# Minibinder mutations against a Cytophagales response regulator

The target is a Cytophagales response regulator containing a CheY-like receiver domain and an HTH DNA-binding domain; the sequence used may cover only one domain.

Target sequence: MNFILIDDEPITLFITKQLFKNVGLSDEVIAFDDPEEALEFLQRHIVSGQVPQVILLDLNMPKISGWDVLMALGPYNEQLKANCLIYLLTSSLDPADIARAKEHPQVKELIHKPLDKHKIKKIQESMGRSR

Starting binder: DSERSEELIEFAEELEQLLKKRMEEFRRFARYGDPEEARRLLRKLEEALEEFIEFIKEEIEDEDDDEYRELDEVIEEIQELYEKFLEEFKRASQ

Structure prediction before any mutation:
């Protein structure tokens, strides 16, 4: 389990899963359109020692925002900090969001949507994978 | 190559079916009278369709192949479908 994708818009998940397939990573991604389901999955797996390498987390989700998910992961920061890169995704680089992301050291980067092959390759390089 | 073109056409056709399903869901939201939630979800849907267009543009730029004419037709159908829905939604929410 290498990538966890959280975004409540099913069309965005469909597009992103195709992107992962095109770069040969389709078996390494698990996508959630429900942030509560994603949190339950993460909590269960982190407790059992199964920490994902990357979490791609959309910020703009109306009922439970990406910020809410990030805060709910707070109790697991020690397990995540060493082994998991958290990327926040946004369709607009709002200066307030940029500043807020910097206040969360567990966040590796705030990425402007959409994802593409170049951005996925850059994330893979940050995972410490061989060149 | 023609295999790649066929894969993109199939992908676009699946997206069109998903869009139709999402549009039905949005029509139900408008009927229930929660227009603020529907408007927020509609904005995310619009962003997703922009992501689709950018994804396709990048995939085509990696291929110097004129076989993508059929794909362009599907993309135009998707865009027209969304524009008609947006007009319908805008009138219903007024």
């Amino acid at each position: 389990m290498n990538f966890i994708l959280i975004d409540d818009e099913p069309i965005t998940l469909f597009i992103t899963k195709q992107l992962f397939k095109n770069v040969g990573l389709s078996d390494e991604v698990i996508a959630f359109d429900d942030p509560e389901e994603a949190l339950e999955f993460l909590q269960r797996h982190i407790v059992s020692g199964q920490v994902p390498q990357v979490i791609l987390l959309d910020l703009n989700m109306p009922k439970i925002s990406g910020w809410d998910v990030l805060m709910a992961l707070g109790p697991y920061n020690e397990q995540l900090k060493a082994n998991c890169l958290i990327y926040l995704l946004t369709s607009s680089l709002d200066p307030a969001d940029i500043a807020r992301a910097k206040e969360h050291p567990q966040v590796k980067e705030l990425i402007h949507k959409p994802l593409d092959k170049h951005k996925i390759k850059k994330i893979q390089e940050s995972m410490g994978r061989s060149r | 190559d023609s295999e790649r073109s066929e894969e993109l056409i199939e992908f676009a056709e699946e997206l069109e079916q998903l869009l139709k399903k999402r549009m039905e869901e949005f029509r139900r939201f408008a009927r229930y009278g929660d227009p603020e939630e529907a408007r927020r979800l509609l904005r995310k849907l619009e962003e997703a369709l922009e992501e689709f267009i950018e994804f396709i543009k990048e995939e085509i730029e990696d291929e110097d192949d004129d076989e993508y004419r059929e794909l362009d037709e599907v993309i135009e159908e998707i865009q027209e479908l969304y524009e008609k829905f947006l007009e319908e939604f805008k009138r219903a929410s007024q």

All structures and binding effects here are computed estimates, which only experiments could confirm.

## Around target I11 and F14

The L45Q/D62N variant of the binder is predicted to lose much of its affinity. On binder helix 2, L45 rests against target E9 and I11, whereas glutamine keeps only I11. Binder position 62 lies in a loop and has no lasting target contact either way. A polar amide beside a hydrophobic isoleucine is a plausible cost, though the mutations are not separated. The starting design remains the reference.

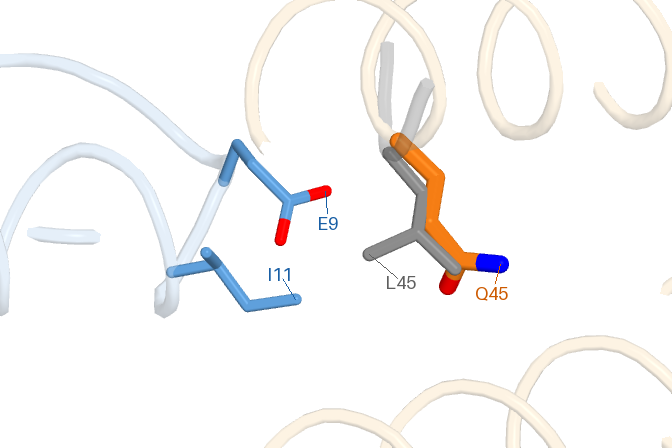
L45Q beside target E9 and I11, with the old side chain gray, the new one orange and target residues blue. The close-ups each come from a single predicted structure, whose polar contacts are dashed; the text counts only contacts that most of the models share.

The L15V/L45V design is modelled as a better binder than the reference. On binder helix 1, L15 touches target I11, F14 and I15, while valine retains only F14. V45 just grazes target E9 and I11, and binder E51 gains contact with target T12. Smaller hydrophobic side chains may let the helices settle more comfortably, but the mostly reduced contacts do not explain the gain. Both valines carry forward in the new reference.

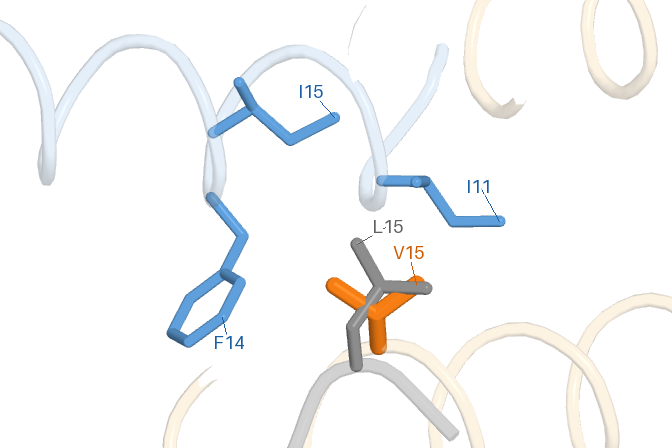
L15V with target I11, F14 and I15.

After L18I and E58Q, the predicted affinity is about the same. Isoleucine preserves the hydrophobic contacts that binder L18 makes from helix 1 to target P10, I11 and F14. On helix 2, Q58 removes a negative charge near target D116, without evident benefit. Neither mutation is kept.

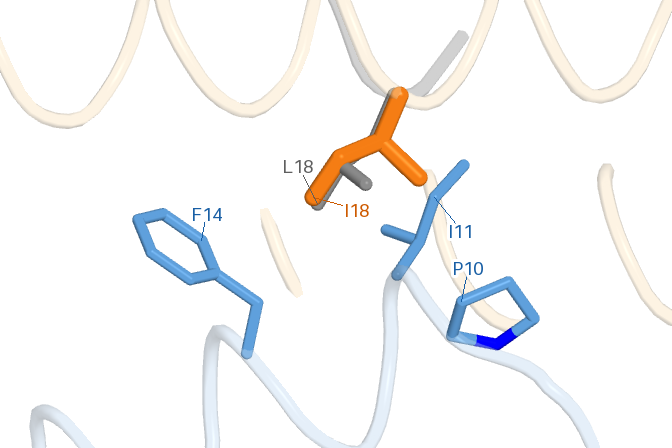
L18I with target P10, I11 and F14.

## The acidic loops and the target's first helix

The R22H/E59T variant is expected to lose substantial affinity. Binder R22, on helix 1, forms a salt bridge with target E9; the shorter, mostly neutral histidine offers a hydrogen bond and packing instead. On helix 2, T59 gives up the glutamate's hydrogen bond to target N22 and salt bridge to target K117. Either lost charge pair could matter.

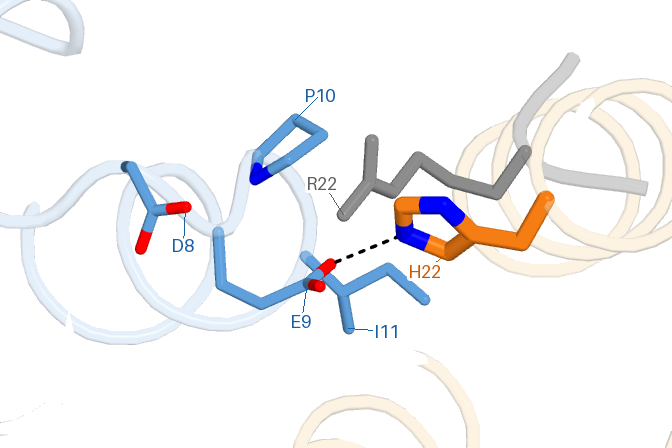
R22H near target D8, E9, P10 and I11.

The K44R/F55Y design is predicted to bind about as well as the reference. Both positions are on helix 2. Arginine keeps the salt bridges of binder K44 to target D7, D8 and D58, but loses its hydrogen bond to the target N60 backbone. Y55 preserves the ring's contacts with target I15, Q18 and L19 and hydrogen-bonds to target N22, while binder E59 loses its bond to that residue. The chemistry is largely conserved, and the reference stands.

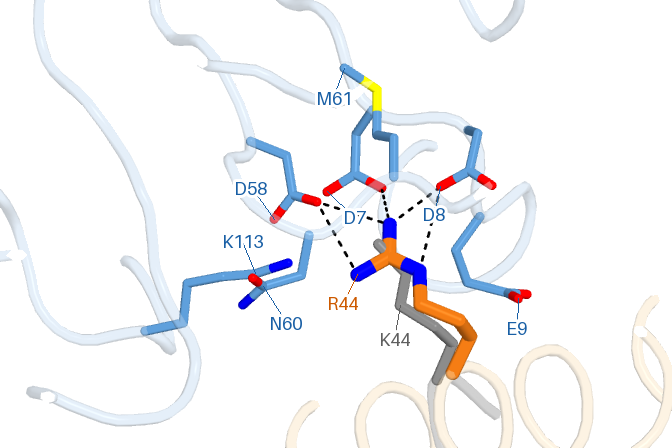
K44R among target D7, D8, D58 and N60.

After L18T and E58K, the computed affinity is far lower. Binder T18 still meets target P10 and I11 but no longer F14, and binder V15 also leaves that ring. K58 finds no stable partner, despite carrying the opposite charge to target D116. Since isoleucine is tolerated at 18, a small polar residue probably covers this hydrophobic patch too poorly, although K58 may contribute.

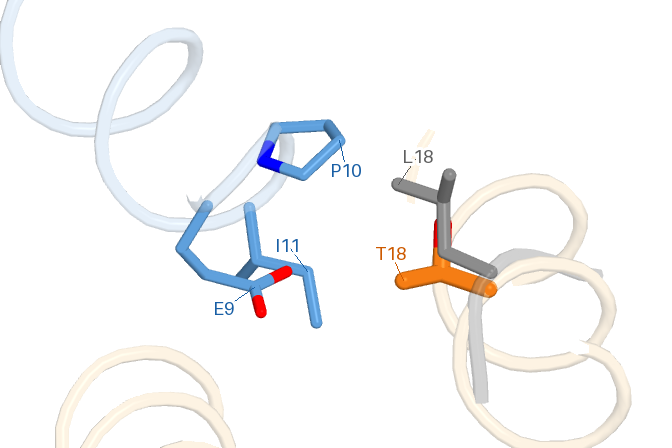
L18T near target E9, P10 and I11, with the old binder laid onto the new pose.

The F11T/K44N variant roughly keeps its predicted affinity. On helix 1, binder F11 spans target F14, I15 and Q18, while threonine reaches only F14. N44 gives up the salt bridges to the target's aspartates. New contacts from binder V15 and F52 to target I15 may compensate, as may removing a positive charge near target K113. Neither original side chain appears indispensable, but the mutations are not adopted.

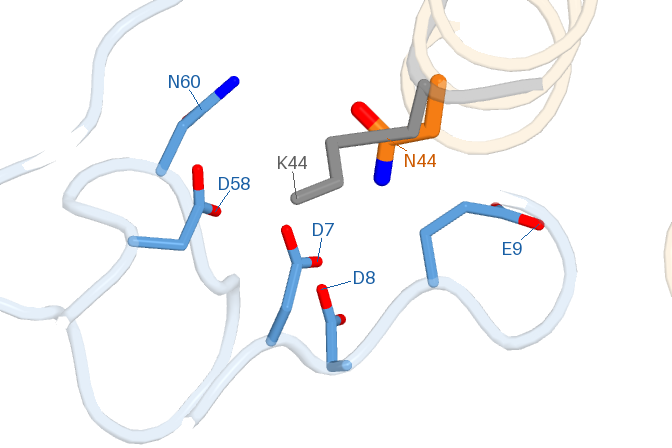
K44N near target D7, D8, E9, D58 and N60.

The A48L/F55Y design is modelled as a weaker binder than the reference. Binder A48, on helix 2, sits against target I11; leucine also meets E9, and the binder shifts position. Y55 retains target I15 and Q18 but misses L19, and binder E14 and V15 lose target F14. Because F55Y is tolerated alongside K44R, crowding at 48 is the likelier cause.

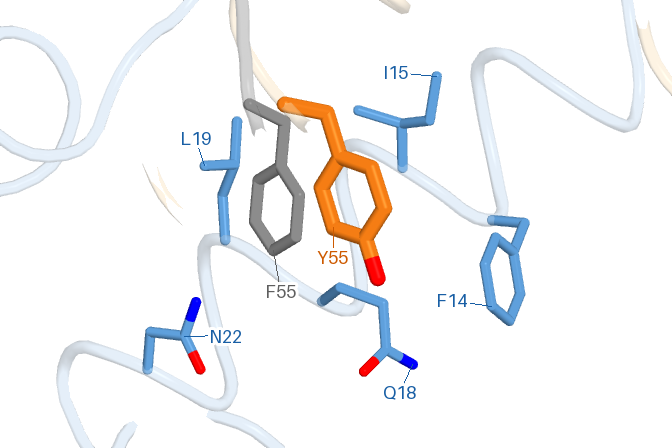
F55Y with target F14, I15, Q18, L19 and N22.

After L19R and E51K, the predicted affinity falls sharply. No reliable binding arrangement emerges, so the new contacts are unknown. In the reference, binder E51 on helix 2 hydrogen-bonds to target T12, lies against P114 and pairs with K113, which a lysine would be expected to repel. L19R also puts a charge on helix 1 at the edge of target I11, so either mutation could be responsible.

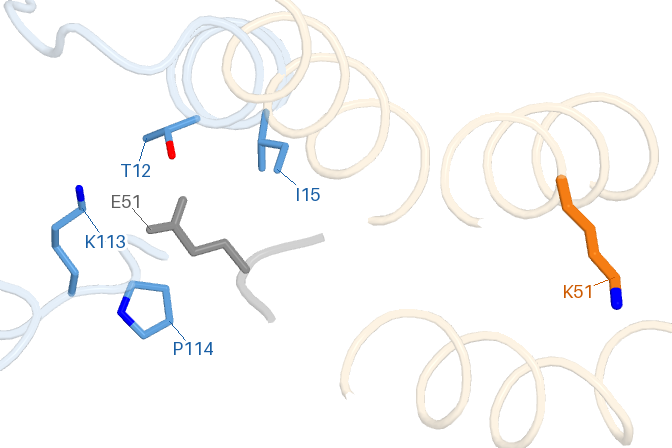
E51K near target T12, I15, K113 and P114, with the variant laid onto the earlier design's pose.

The F11W/F55R variant is predicted to lose a great deal of affinity. Binder W11 keeps target F14, hydrogen-bonds to Q18 and reaches N22, but leaves I15. R55 holds only target L19, abandoning I15 and Q18. Binder E51 also loses target T12, and binder E59 its salt bridge to target K117. A flexible, charged arginine seems a poor substitute for a ring on this largely hydrophobic surface, and the bulkier W11 may add strain.

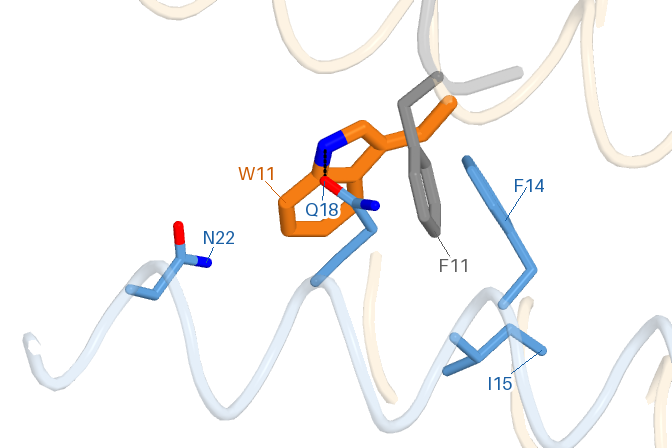
F11W with target F14, I15, Q18 and N22.

The R22L/A48S design is computed to be a much poorer binder than the reference. Its placement is too uncertain to assign contacts. Leucine at binder position 22 cannot form the salt bridge with target E9, and serine at 48 brings a hydroxyl next to hydrophobic target I11. Both are plausible penalties.

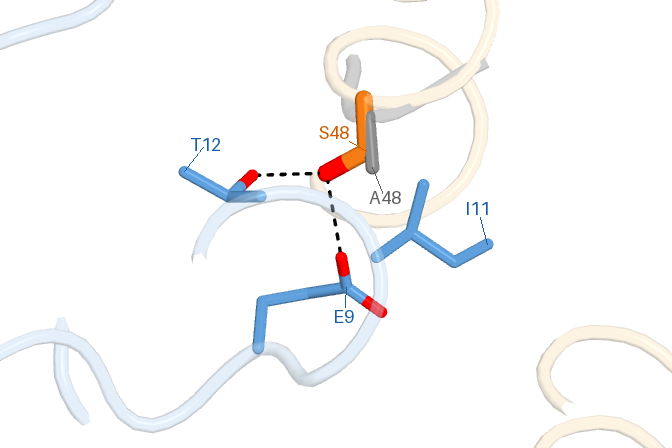
A48S near target E9, I11 and T12.

After F11Y and F55W, the expected affinity is much lower. Binder Y11 keeps target F14 and Q18 but loses I15, and W55 touches only L19. As with F11W/F55R, the links from binder E51 to target T12 and from binder E59 to target K117 disappear. Aromatic character alone seems insufficient: tryptophan may be too large for position 55, though both designs also enlarge position 11.

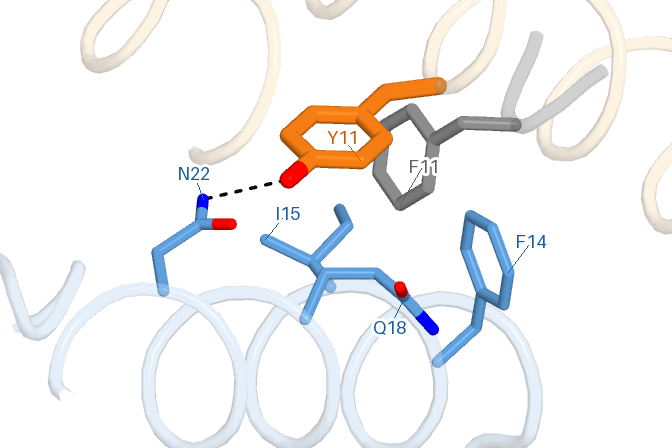
F11Y with target F14, I15, Q18 and N22.

The F11Q/E37K variant is predicted to hold roughly the same affinity. Binder Q11 loses target I15 but stays against F14 and hydrogen-bonds to Q18, while binder E7 gains a salt bridge to target K21. On helix 2, E37 only brushes target P62, and lysine has no persistent contact. Position 11 again accepts a smaller polar residue, and the reference is unchanged.

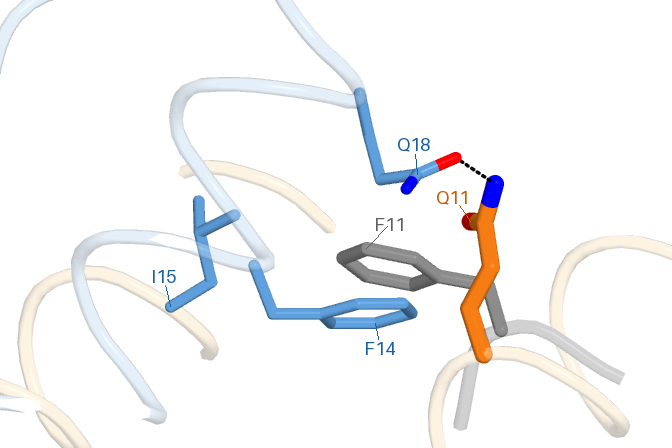
F11Q with target F14, I15 and Q18.

## Around target S91, P114 and P62

The R22K/E47Y design is modelled as a far weaker binder than the reference. Binder K22 retains the salt bridge to target E9 and the contact with P10. On helix 2, Y47 still touches target S91 but lacks the glutamate's hydrogen bond to it, and binder E51 lies less closely against target T12. The contacts point toward position 47, although lysine may also be an imperfect stand-in for arginine.

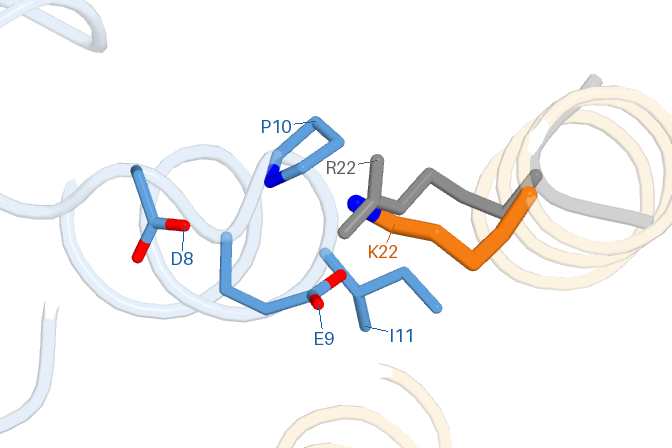
R22K near target D8, E9, P10 and I11.

After E54Y and F55Y, the predicted affinity is higher. Binder E54, on helix 2, has no lasting target contact, whereas tyrosine lies against target P114 and D116 and hydrogen-bonds to D116. Aromatic rings stack well with proline, and the swap removes a negative charge near an aspartate. Y55 keeps target I15, Q18 and L19 and takes over the hydrogen bond to N22 from binder E59. F55Y brings no gain in its other pairings, so Y54 is the likelier source, though it is never tested alone. Both tyrosines join the reference.

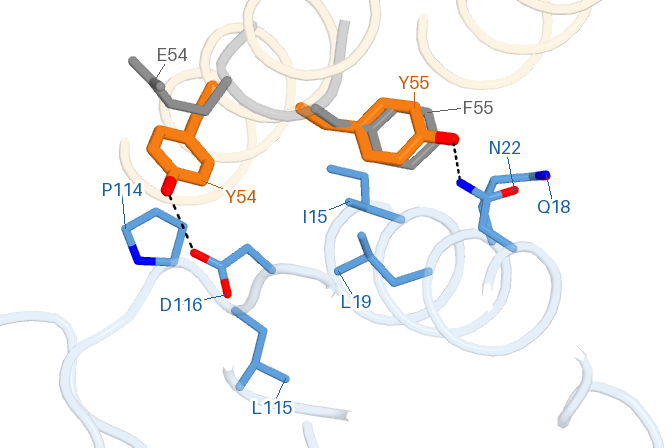
E54Y and F55Y with target I15, Q18, L19, N22, P114 and D116.

The R22T/K44T variant is expected to lose much of its affinity. Binder T22 loses both the salt bridge to target E9 and the contact with P10. T44 drops the salt bridges to target D7, D8 and D58 and the bond to the N60 backbone. The earlier tolerance of K44N makes position 22 the stronger suspect, but removing both positive charges from this acidic region may compound the damage.

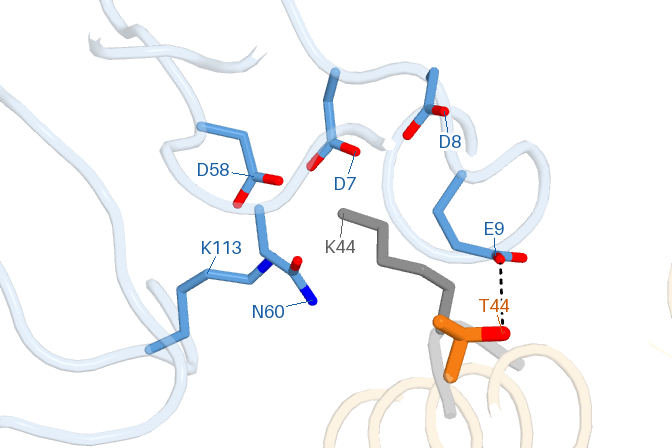
K44T near target D7, D8, E9, D58 and N60.

The R40N/L81T design is predicted to bind about as well as the reference. On binder helix 2, asparagine touches target P62 as arginine does, suggesting that this contact needs no charge. Position 81, on helix 3, has no sustained target contact in either form. Neither mutation is retained.

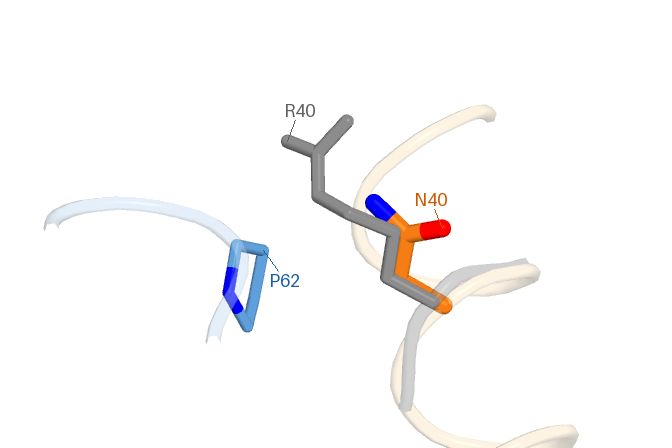
R40N beside target P62.

## What the predictions favor

The best design carries L15V, L45V, E54Y and F55Y. It is predicted to bind better than the starting design, and its interface is modelled with confidence.

Final binder: DSERSEELIEFAEEVEQLLKKRMEEFRRFARYGDPEEARRLLRKVEEALEEFIYYIKEEIEDEDDDEYRELDEVIEEIQELYEKFLEEFKRASQ

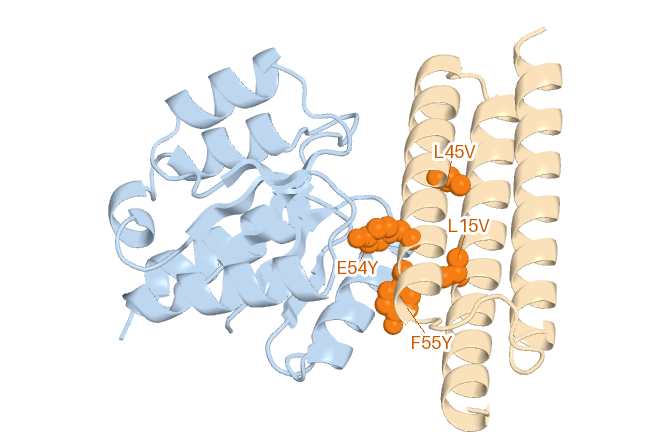
The final complex, with the target pale blue, the binder pale orange and side chains that differ from the start as orange spheres.

Because every design changes two positions, preferences at single sites are inferences. Around target P10, I11 and F14, the predictions favor compact hydrophobic binder residues: valine at 15 and 45, leucine or isoleucine at 18, and alanine at 48. Tyrosine suits binder position 54, against target P114 and D116, and phenylalanine or tyrosine suits 55, against target I15, Q18 and L19.

The favored polar contacts are binder R22 with target E9, binder E47 with target S91, and binder E51 with target T12 and K113. Every design that replaces one of these binder residues has much lower predicted affinity. Lysine or arginine at binder position 44 complements the target's aspartates, although asparagine is tolerated in one pairing. Binder positions 37 and 40 appear permissive, and 11 accepts smaller polar residues.

The predictions argue against polar residues at binder positions 18, 45 and 48, extra bulk at 11 or 48, arginine or tryptophan at 55, and positive charge at 19 or 51.